Biochemist: The target is an ankyrin repeat domain-containing protein from Alphaproteobacteria: MNPVTQKLTQHLGNLVMIRNNMAKVIARIVENEDFEALAALVDTNYDVEKVLANAVLSGKTEIVDSFVNAGWNIEVPLRKGDTLLEIASKIPGNAKMINHLAAKLSPTPL

The starting binder is a nanobody, numbered sequentially along its chain: QVQLQESGGGLVQAGGSLRLSCAASGNISSLNLVGWYRQAPGKEREFVAAILRDGSTNYADSVKGRFTISRDNAKNTVYLQMNSLKPEDTAVYYCASSSPRYWGQGTQVTVSS

Co-folded model of the target and the binder:
């Protein structure tokens, strides 16, 4: 059993404490066998918001994509009150991540 | 509820300048982020510049050094000063807030060579 799968097994009991919408996102990441996203979840004790904030701070667009593709609503503010776009916008020179997030927020203009 | 309305677009020769305005119907300083985005024909909308509640700013690499975003709280307006304009800057420019998202109607900027 690889280390990511073993860590996931250890933390299955923690899944019950995760809100329903986060649990669905985590379940989809497991279903997709997205081991890089799984490793990030284990490292934060399944704190999806911390994983996403860290990914934005470190420029890891692939981690953001993993969670958005798994159903995370990118428009919802994190517990500290900022959206991912707002967090990214506070980092000088972070245009690549800002563009990446803005593309995912592309509502039709009306 | 906050409504956003852009103005200041138009036709300008390459190398010229324009200033776009984003006027808010409510207290613009209460919005966590106001940003400018643009969409050229056949392209996806892209980020241009943002100003946050604390006054910090961020820019797309393609406009850094040429565009300046600012906020005038007394006038409830965010500005985008666009200098050294290039034909590649031709687009409809939108201002938008985050959480909740409000969008303006857009203003056309056309830069002729």
């Amino acid at each position: 059993m690889n280390p990511v799968t073993q860590k996931l097994t250890q933390h299955l009991g923690n899944l019950v404490m995760i809100r329903n919408n986060m649990a669905k996102v985590i379940a989809r990441i497991v279903e997709n066998e997205d081991f890089e996203a799984l490793a990030a979840l284990v490292d934060t004790n399944y704190d999806v918001e911390k994983v996403l904030a860290n990914a934005v701070l470190s420029g890891k667009t692939e981690i953001v994509d993993s969670f958005v593709n798994a159903g995370w609503n990118i428009e919802v503010p994190l517990r500290k009150g900022d959206t991912l776009l707002e967090i990214a916008s506070k980092i000088p020179g972070n245009a690549k991540m800002i563009n990446h997030l803005a593309a995912k927020l592309s509502p039709t203009p009306l | 509820q906050v409504q956003l309305q852009e103005s200041g677009g138009g036709l300008v020769q390459a190398g010229g300048s324009l200033r776009l305005s984003c006027a808010a119907s409510g207290n613009i300083s209460s919005l966590n982020l106001v940003g400018w985005y643009r969409q050229a024909p056949g392209k996806e909308r892209e980020f241009v510049a943002a100003i946050l509640r604390d006054g910090s700013t961020n820019y797309a690499d393609s406009v850094k050094g040429r565009f300046t975003i600012s906020r005038d709280n007394a006038k409830n307006t965010v500005y985008l000063q666009m200098n050294s304009l290039k034909p590649e800057d031709t687009a409809v420019y939108y201002c938008a807030s985050s959480s909740p998202r409000y969008w303006g109607q857009g203003t056309q900027v056309t830069v002729s060579s």

Structural biologist: Every structure and binding outcome here is a computed prediction, not a laboratory measurement.

Biochemist: The first trial swaps the binder's Leu52 to Phe, in CDR2. Does that reduce its affinity for the target?

Structural biologist: Yes, it reduces the predicted affinity. Leu52 rests against the target's helical Ser89 and Lys90, whereas the Phe variant has no reliable placement. A rigid ring may be too bulky there. We keep leucine.

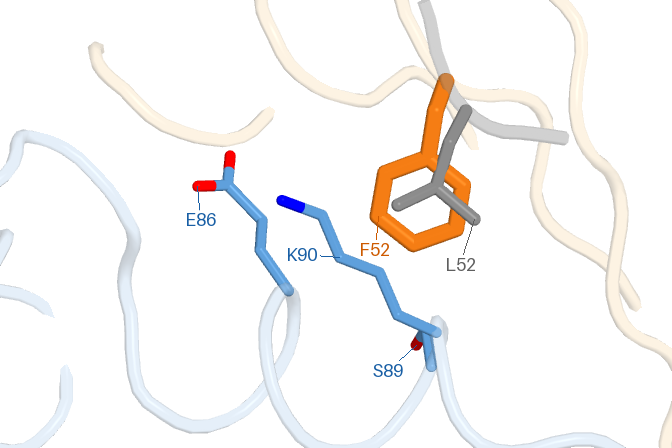
Leu52 to Phe near the target's Glu86, Ser89 and Lys90, with the old side chain gray, the new one orange and target residues blue. Dashes in these pictures mark polar contacts in a single prediction; a bond that most other predictions lack is treated as absent in the text.

Biochemist: I need a binder at least as good as the starting one. Does Leu33 to Asn, in CDR1, clear that bar?

Structural biologist: No, it is predicted to fall short. Leu33 lies against the target's Glu86, and with Asn the binding arrangement becomes uncertain. A polar amide is probably a poor substitute for that hydrocarbon surface, so Leu33 stays.

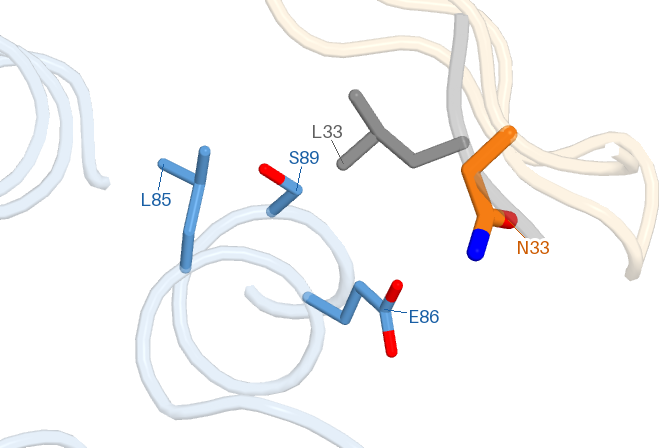
Leu33 to Asn, laid onto the earlier pose, near the target's Leu85, Glu86 and Ser89.

Biochemist: Would Asn32 to Lys, also in CDR1, compromise the binder's hold?

Structural biologist: Unlikely; the predicted hold tightens. Asn32 only leans on the target's Glu86. Lysine keeps that contact, forms salt bridges with Asp82 and Glu86, and hydrogen-bonds to the Gly81 backbone. The binder's Ser99 also gains a hydrogen bond to Glu86. A long, positive side chain seems well suited to this acidic patch, and this becomes the best design so far.

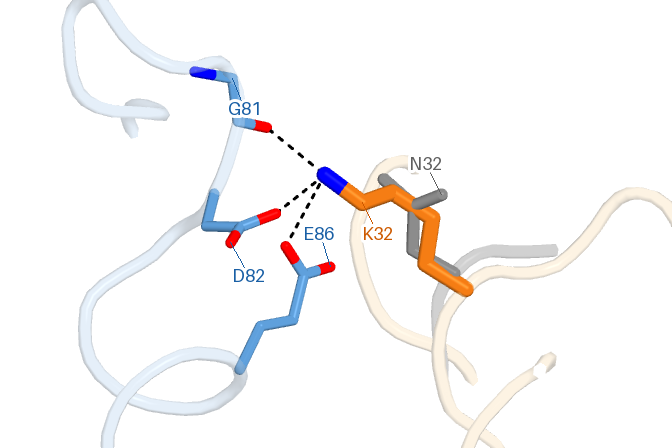
Asn32 to Lys beside the target's Gly81, Asp82 and Glu86.

Biochemist: Will the target be bound less tightly after Lys32 to Tyr together with Asn58 to Trp, in CDR2?

Structural biologist: Yes, far less tightly in the prediction, with no convincing complex. Tyrosine cannot make Lys32's salt bridges. Tryptophan replaces a small amide that hydrogen-bonds to the target's backbone at Ser89 and Ile91 and touches its Ile98. Either swap could be responsible, and neither is kept.

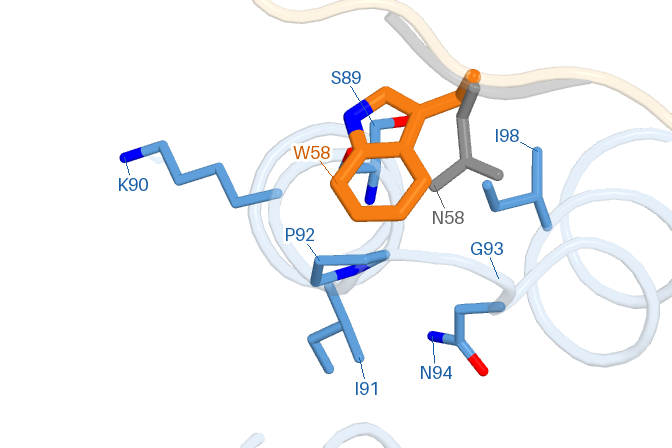
Asn58 to Trp, laid onto the earlier pose, near the target's Ser89 through Asn94 and Ile98.

Biochemist: Were the binder to carry Ser99 to Gly, in CDR3, how would it fare?

Structural biologist: Likely on par with the best design so far. Glycine gives up the hydrogen bond to the target's Glu86 and makes no lasting contact. The binder's Leu33 also loses touch with Glu86, and its Arg101 with Leu105. These contacts appear dispensable here, but with nothing gained, Ser99 stays.

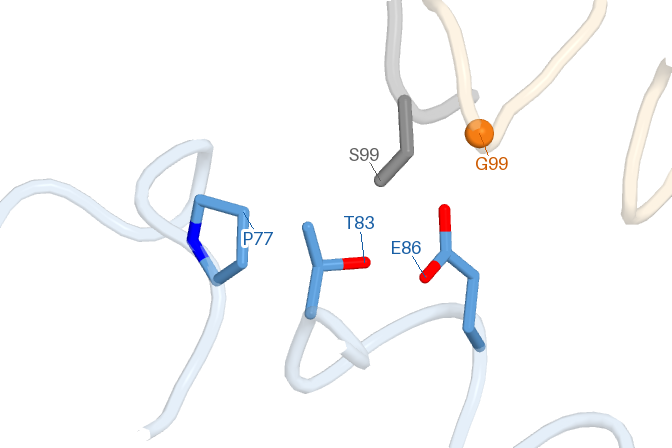
Ser99 to Gly near the target's Pro77, Thr83 and Glu86.

Biochemist: Following Lys32 to Asn and Ser99 to Thr, how does the binder compare?

Structural biologist: It is predicted to bind worse. Asn32 still touches the target's Glu86 but lacks the salt bridges and the bond to Gly81. Thr99 only grazes Glu75, Pro77, Thr83 and Glu86, where serine made a hydrogen bond. The binder's Asn58 adds some packing on Ser89. The earlier gain from lysine makes its removal the likelier cause, though threonine may contribute. Both swaps are dropped.

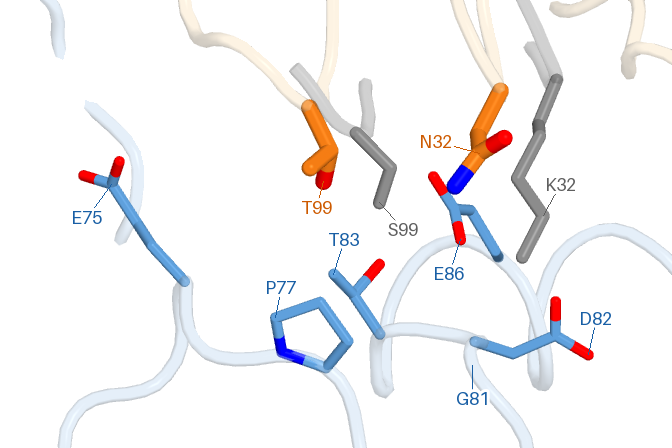
Lys32 to Asn and Ser99 to Thr near the target's Glu75, Gly81, Asp82 and Glu86.

Biochemist: Does Lys32 to Ile on its own reduce affinity?

Structural biologist: Yes, the predicted affinity falls sharply, and the binder finds no dependable position. Isoleucine's branched hydrocarbon offers neither a charge to the target's Asp82 and Glu86 nor a hydrogen bond to Gly81. It probably suits this polar patch poorly, so Lys32 stays.

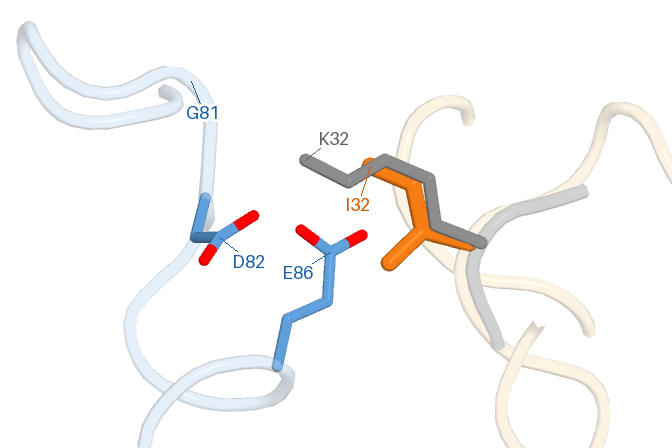
Lys32 to Ile, laid onto the earlier pose, beside the target's Gly81, Asp82 and Glu86.

Biochemist: Is Arg101 to Pro, in CDR3, at least as good as the best design so far?

Structural biologist: Yes, it roughly matches it in the prediction. Arg101 forms a salt bridge with the target's Glu75 and packs against Glu75 and Leu105, while proline merely brushes Glu75. The contacts do not explain why so little changes, but a salt bridge evidently need not add much. We continue with arginine.

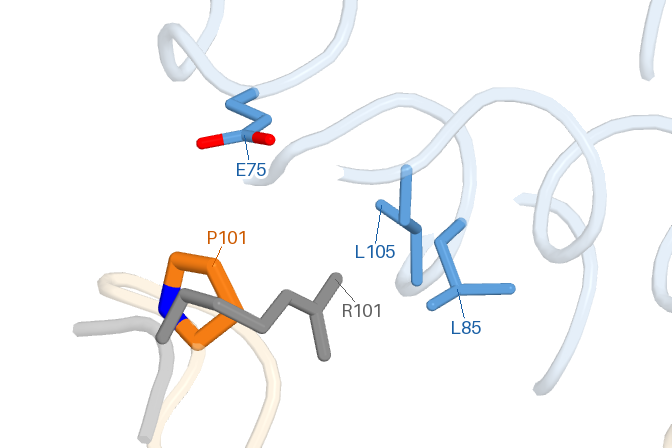
Arg101 to Pro near the target's Glu75, Leu85 and Leu105.

Biochemist: Would Asn58 to Asp compromise the hold?

Structural biologist: Yes, the predicted hold weakens greatly, and no clear binding mode emerges. Aspartate has nearly the same shape as asparagine, but its side chain cannot donate hydrogen bonds. If Asn58 donates to backbone carbonyls at the target's Ser89 and Ile91, the swap would confront those oxygens with a negative charge. Asn58 stays.

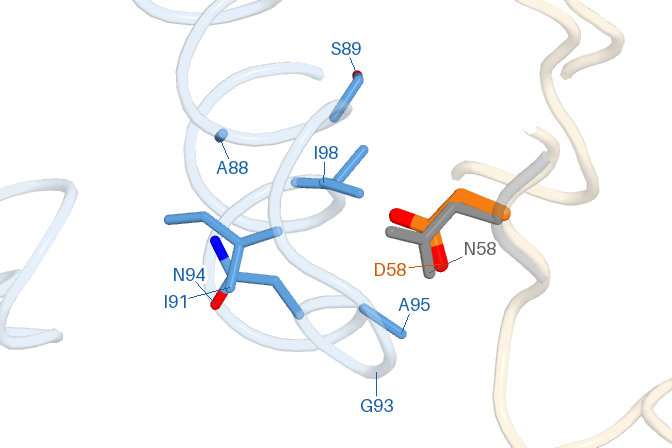
Asn58 to Asp, laid onto the earlier pose, near the target's Ser89, Ile91, Gly93 and Ile98.

Biochemist: Will the target be bound less tightly after Leu52 to Tyr plus Asn58 to Tyr?

Structural biologist: Yes, much less tightly by prediction. Leu52's packing on the target's Ser89 and Lys90 and Asn58's backbone bonds give way to an unresolved arrangement. Two large rings may crowd this stretch, in keeping with the earlier aromatic swaps, but I cannot divide the blame. Neither is carried forward.

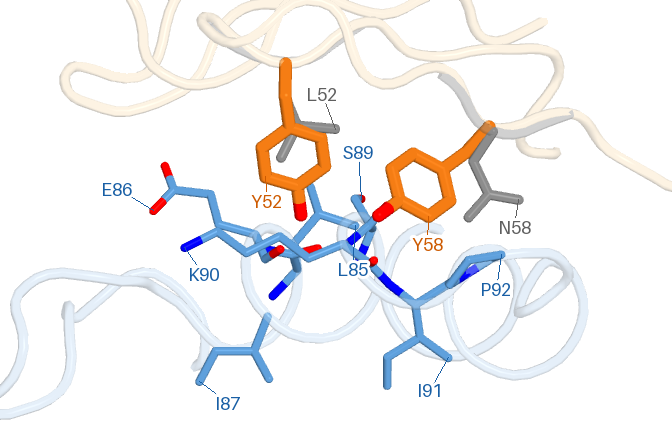
Leu52 to Tyr and Asn58 to Tyr, laid onto the earlier pose, near the target's Leu85 through Pro92.

Biochemist: How would the binder fare with Ser98 to Ala, in CDR3?

Structural biologist: Likely far worse. Ser98 sits against the target's Glu86 and hydrogen-bonds to it. Alanine removes just the hydroxyl, yet the modelled complex is no longer trustworthy. This suggests that the bond from Ser98 matters much more than the one Ser99 makes to the same glutamate. We keep Ser98.

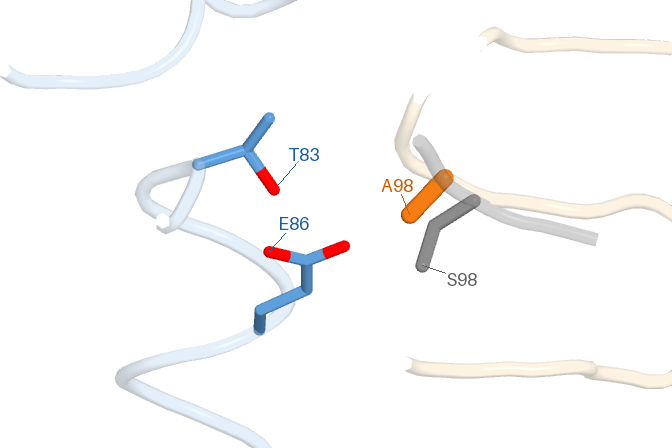
Ser98 to Ala near the target's Thr83 and Glu86.

Biochemist: Following Pro100 to Leu, in the same loop, how does binding compare?

Structural biologist: It is predicted to improve. Pro100 has no persistent contact, whereas leucine reaches the target's Leu85, Ala102 and Leu105, a hydrophobic patch on its helices. Covering that patch plausibly drives the gain. The binder's Leu33 adds contacts with Leu85 and Ser89, and its Asn58 bonds to the Gly93 backbone, while Ser99 loses its bond to Glu86 and Arg101 leaves Leu105. This is now the best design so far.

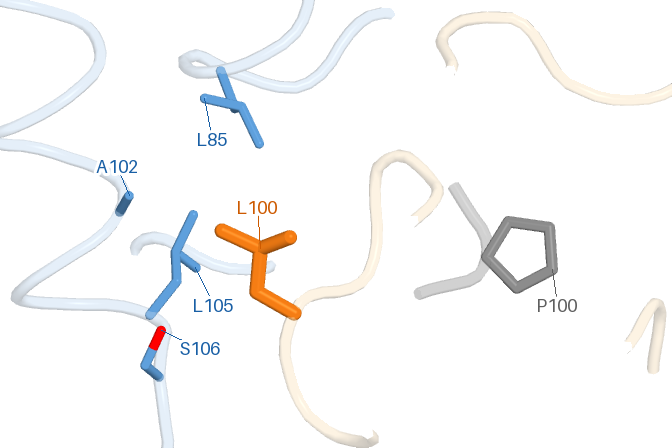
Pro100 to Leu, with the old binder laid onto the new pose, near the target's Leu85, Ala102, Leu105 and Ser106.

Biochemist: Do Leu52 to Asp and Ser56 to Ile, both in CDR2, reduce affinity?

Structural biologist: No, together they raise the predicted affinity. Asp52 only skims the target's Ser89 and Lys90, where leucine packed. Ile56 settles against Lys90 and Pro92, whereas serine had no steady partner, and the binder's Asn58 gains a bond to the Asn94 backbone. The new packing may help, as might a negative charge near Lys90, though no salt bridge appears. Neither swap earns sole credit, and both enter the best design so far.

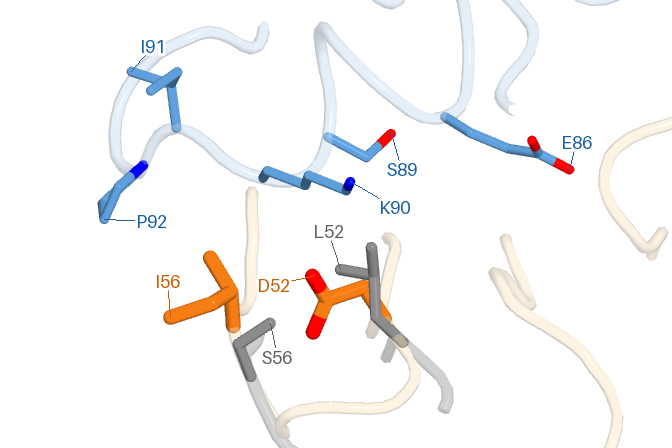
Leu52 to Asp and Ser56 to Ile near the target's Ser89, Lys90, Ile91 and Pro92.

Biochemist: That sets the bar. Does Leu33 to Gln with Ser98 to Tyr clear it?

Structural biologist: No, it is predicted to fall far short. Leu33 touches the target's Leu85, Glu86 and Ser89; glutamine keeps only Ser89, adding a hydrogen bond there. Tyr98 abandons Glu86 for Leu85 and Leu105. Despite some new packing elsewhere, the binder also loses Lys32's bridge to Glu86, Asn58's bond to Ser89 and Leu100's contact with Leu85. Deserting Glu86 is a plausible cause, though the swaps cannot be separated. Both are discarded.

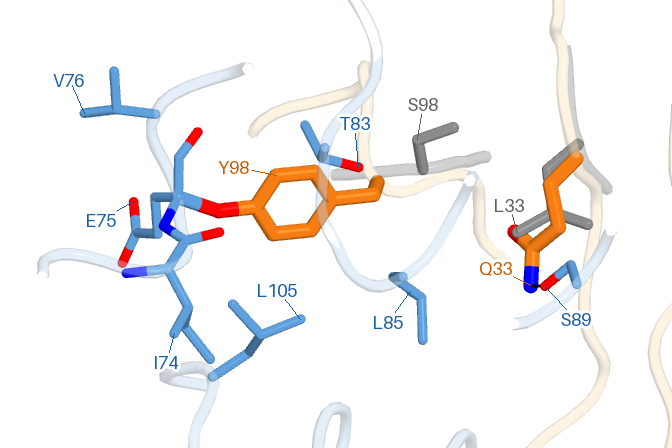
Leu33 to Gln and Ser98 to Tyr near the target's Thr83, Leu85, Ser89 and Leu105.

Biochemist: Would Ser98 to Glu compromise the hold?

Structural biologist: Yes, severely, according to the prediction. Glutamate still touches the target's Glu86, but it replaces a hydrogen bond with two negative charges close together. Repulsion probably compounds the loss of the hydroxyl, so Ser98 stays.

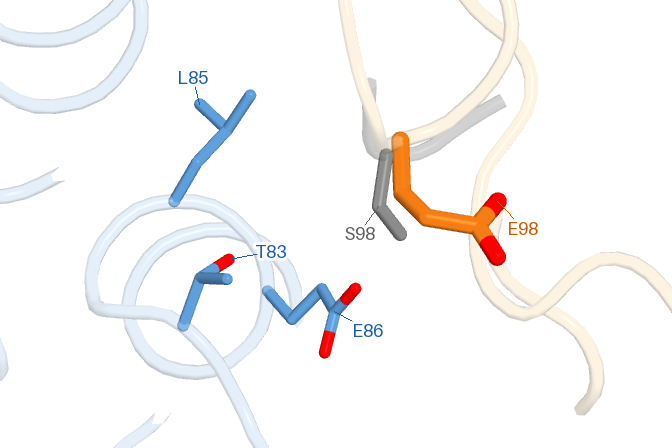
Ser98 to Glu near the target's Thr83, Leu85 and Glu86.

Biochemist: Will the target be bound less tightly after Ile56 to Asn?

Structural biologist: No, about equally tightly in the prediction. Asparagine keeps the contact with the target's Lys90 but loses Pro92, and the binder's Lys32 loses its bridge to Glu86. Position 56 therefore seems not to require a hydrophobic side chain, which cautions against crediting the earlier gain to Pro92 packing. Ile56 is retained.

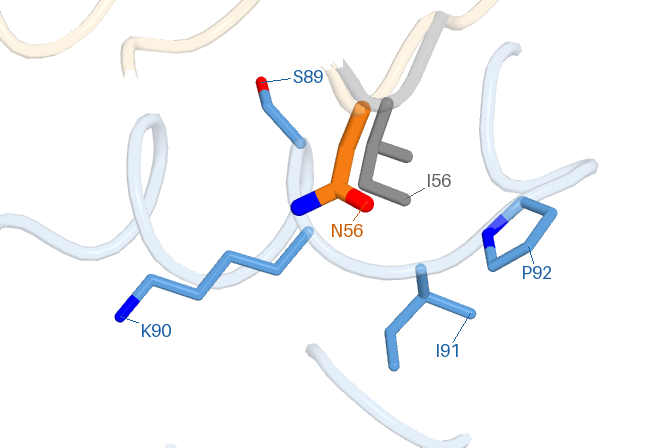
Ile56 to Asn near the target's Ser89, Lys90, Ile91 and Pro92.

Biochemist: Were the binder to carry Asn58 to Ile, how would it fare?

Structural biologist: Likely far worse than the best design so far. Asn58 now hydrogen-bonds to the target's backbone at Ser89, Ile91, Gly93 and Asn94, and packs against its Pro92 and Ile98. Isoleucine's side chain can make none of those bonds, and no credible docking remains. As with aspartate, losing the amide is the probable cause. Asn58 stays.

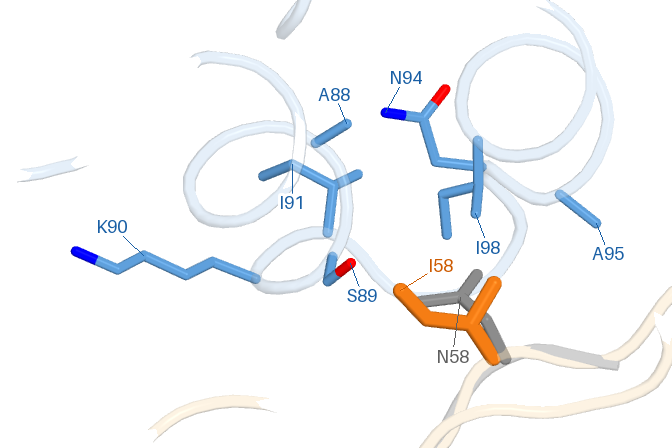
Asn58 to Ile, laid onto the earlier pose, near the target's Ser89, Ile91, Asn94 and Ile98.

Biochemist: Which design is best overall?

Structural biologist: The one carrying Asn32 to Lys, Leu52 to Asp, Ser56 to Ile and Pro100 to Leu. It is predicted to bind far better than the start, with a confidently modelled interface: QVQLQESGGGLVQAGGSLRLSCAASGNISSLKLVGWYRQAPGKEREFVAAIDRDGITNYADSVKGRFTISRDNAKNTVYLQMNSLKPEDTAVYYCASSSLRYWGQGTQVTVSS

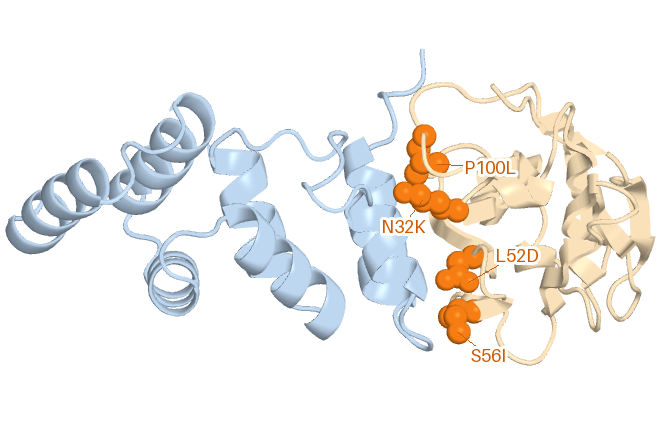
The whole final complex, with the target pale blue, the binder pale orange and side chains that differ from the start as orange spheres.

Biochemist: What does this target want from a binder?

Structural biologist: The predictions favor complementing three surfaces. For the target's acidic Asp82 and Glu86, they favor lysine at binder position 32 and serine's small hydroxyl at 98. For its hydrophobic Leu85, Ala102 and Leu105, they favor leucine at 100, with Leu33 covering the neighboring Leu85, Glu86 and Ser89. For its backbone from Ser89 to Asn94, they favor asparagine's compact amide at 58.

The binder's framework residues Tyr37, Phe47 and Trp103 also touch the target, but their importance is untested. Positions 56, 99 and 101 tolerate at least some change, and Asp52 is supported only as part of a paired swap.

The predictions argue against aromatic bulk at 52, amides at 33, a negative charge facing the target's Glu86, and giving up the binder's Lys32, Asn58 or Ser98.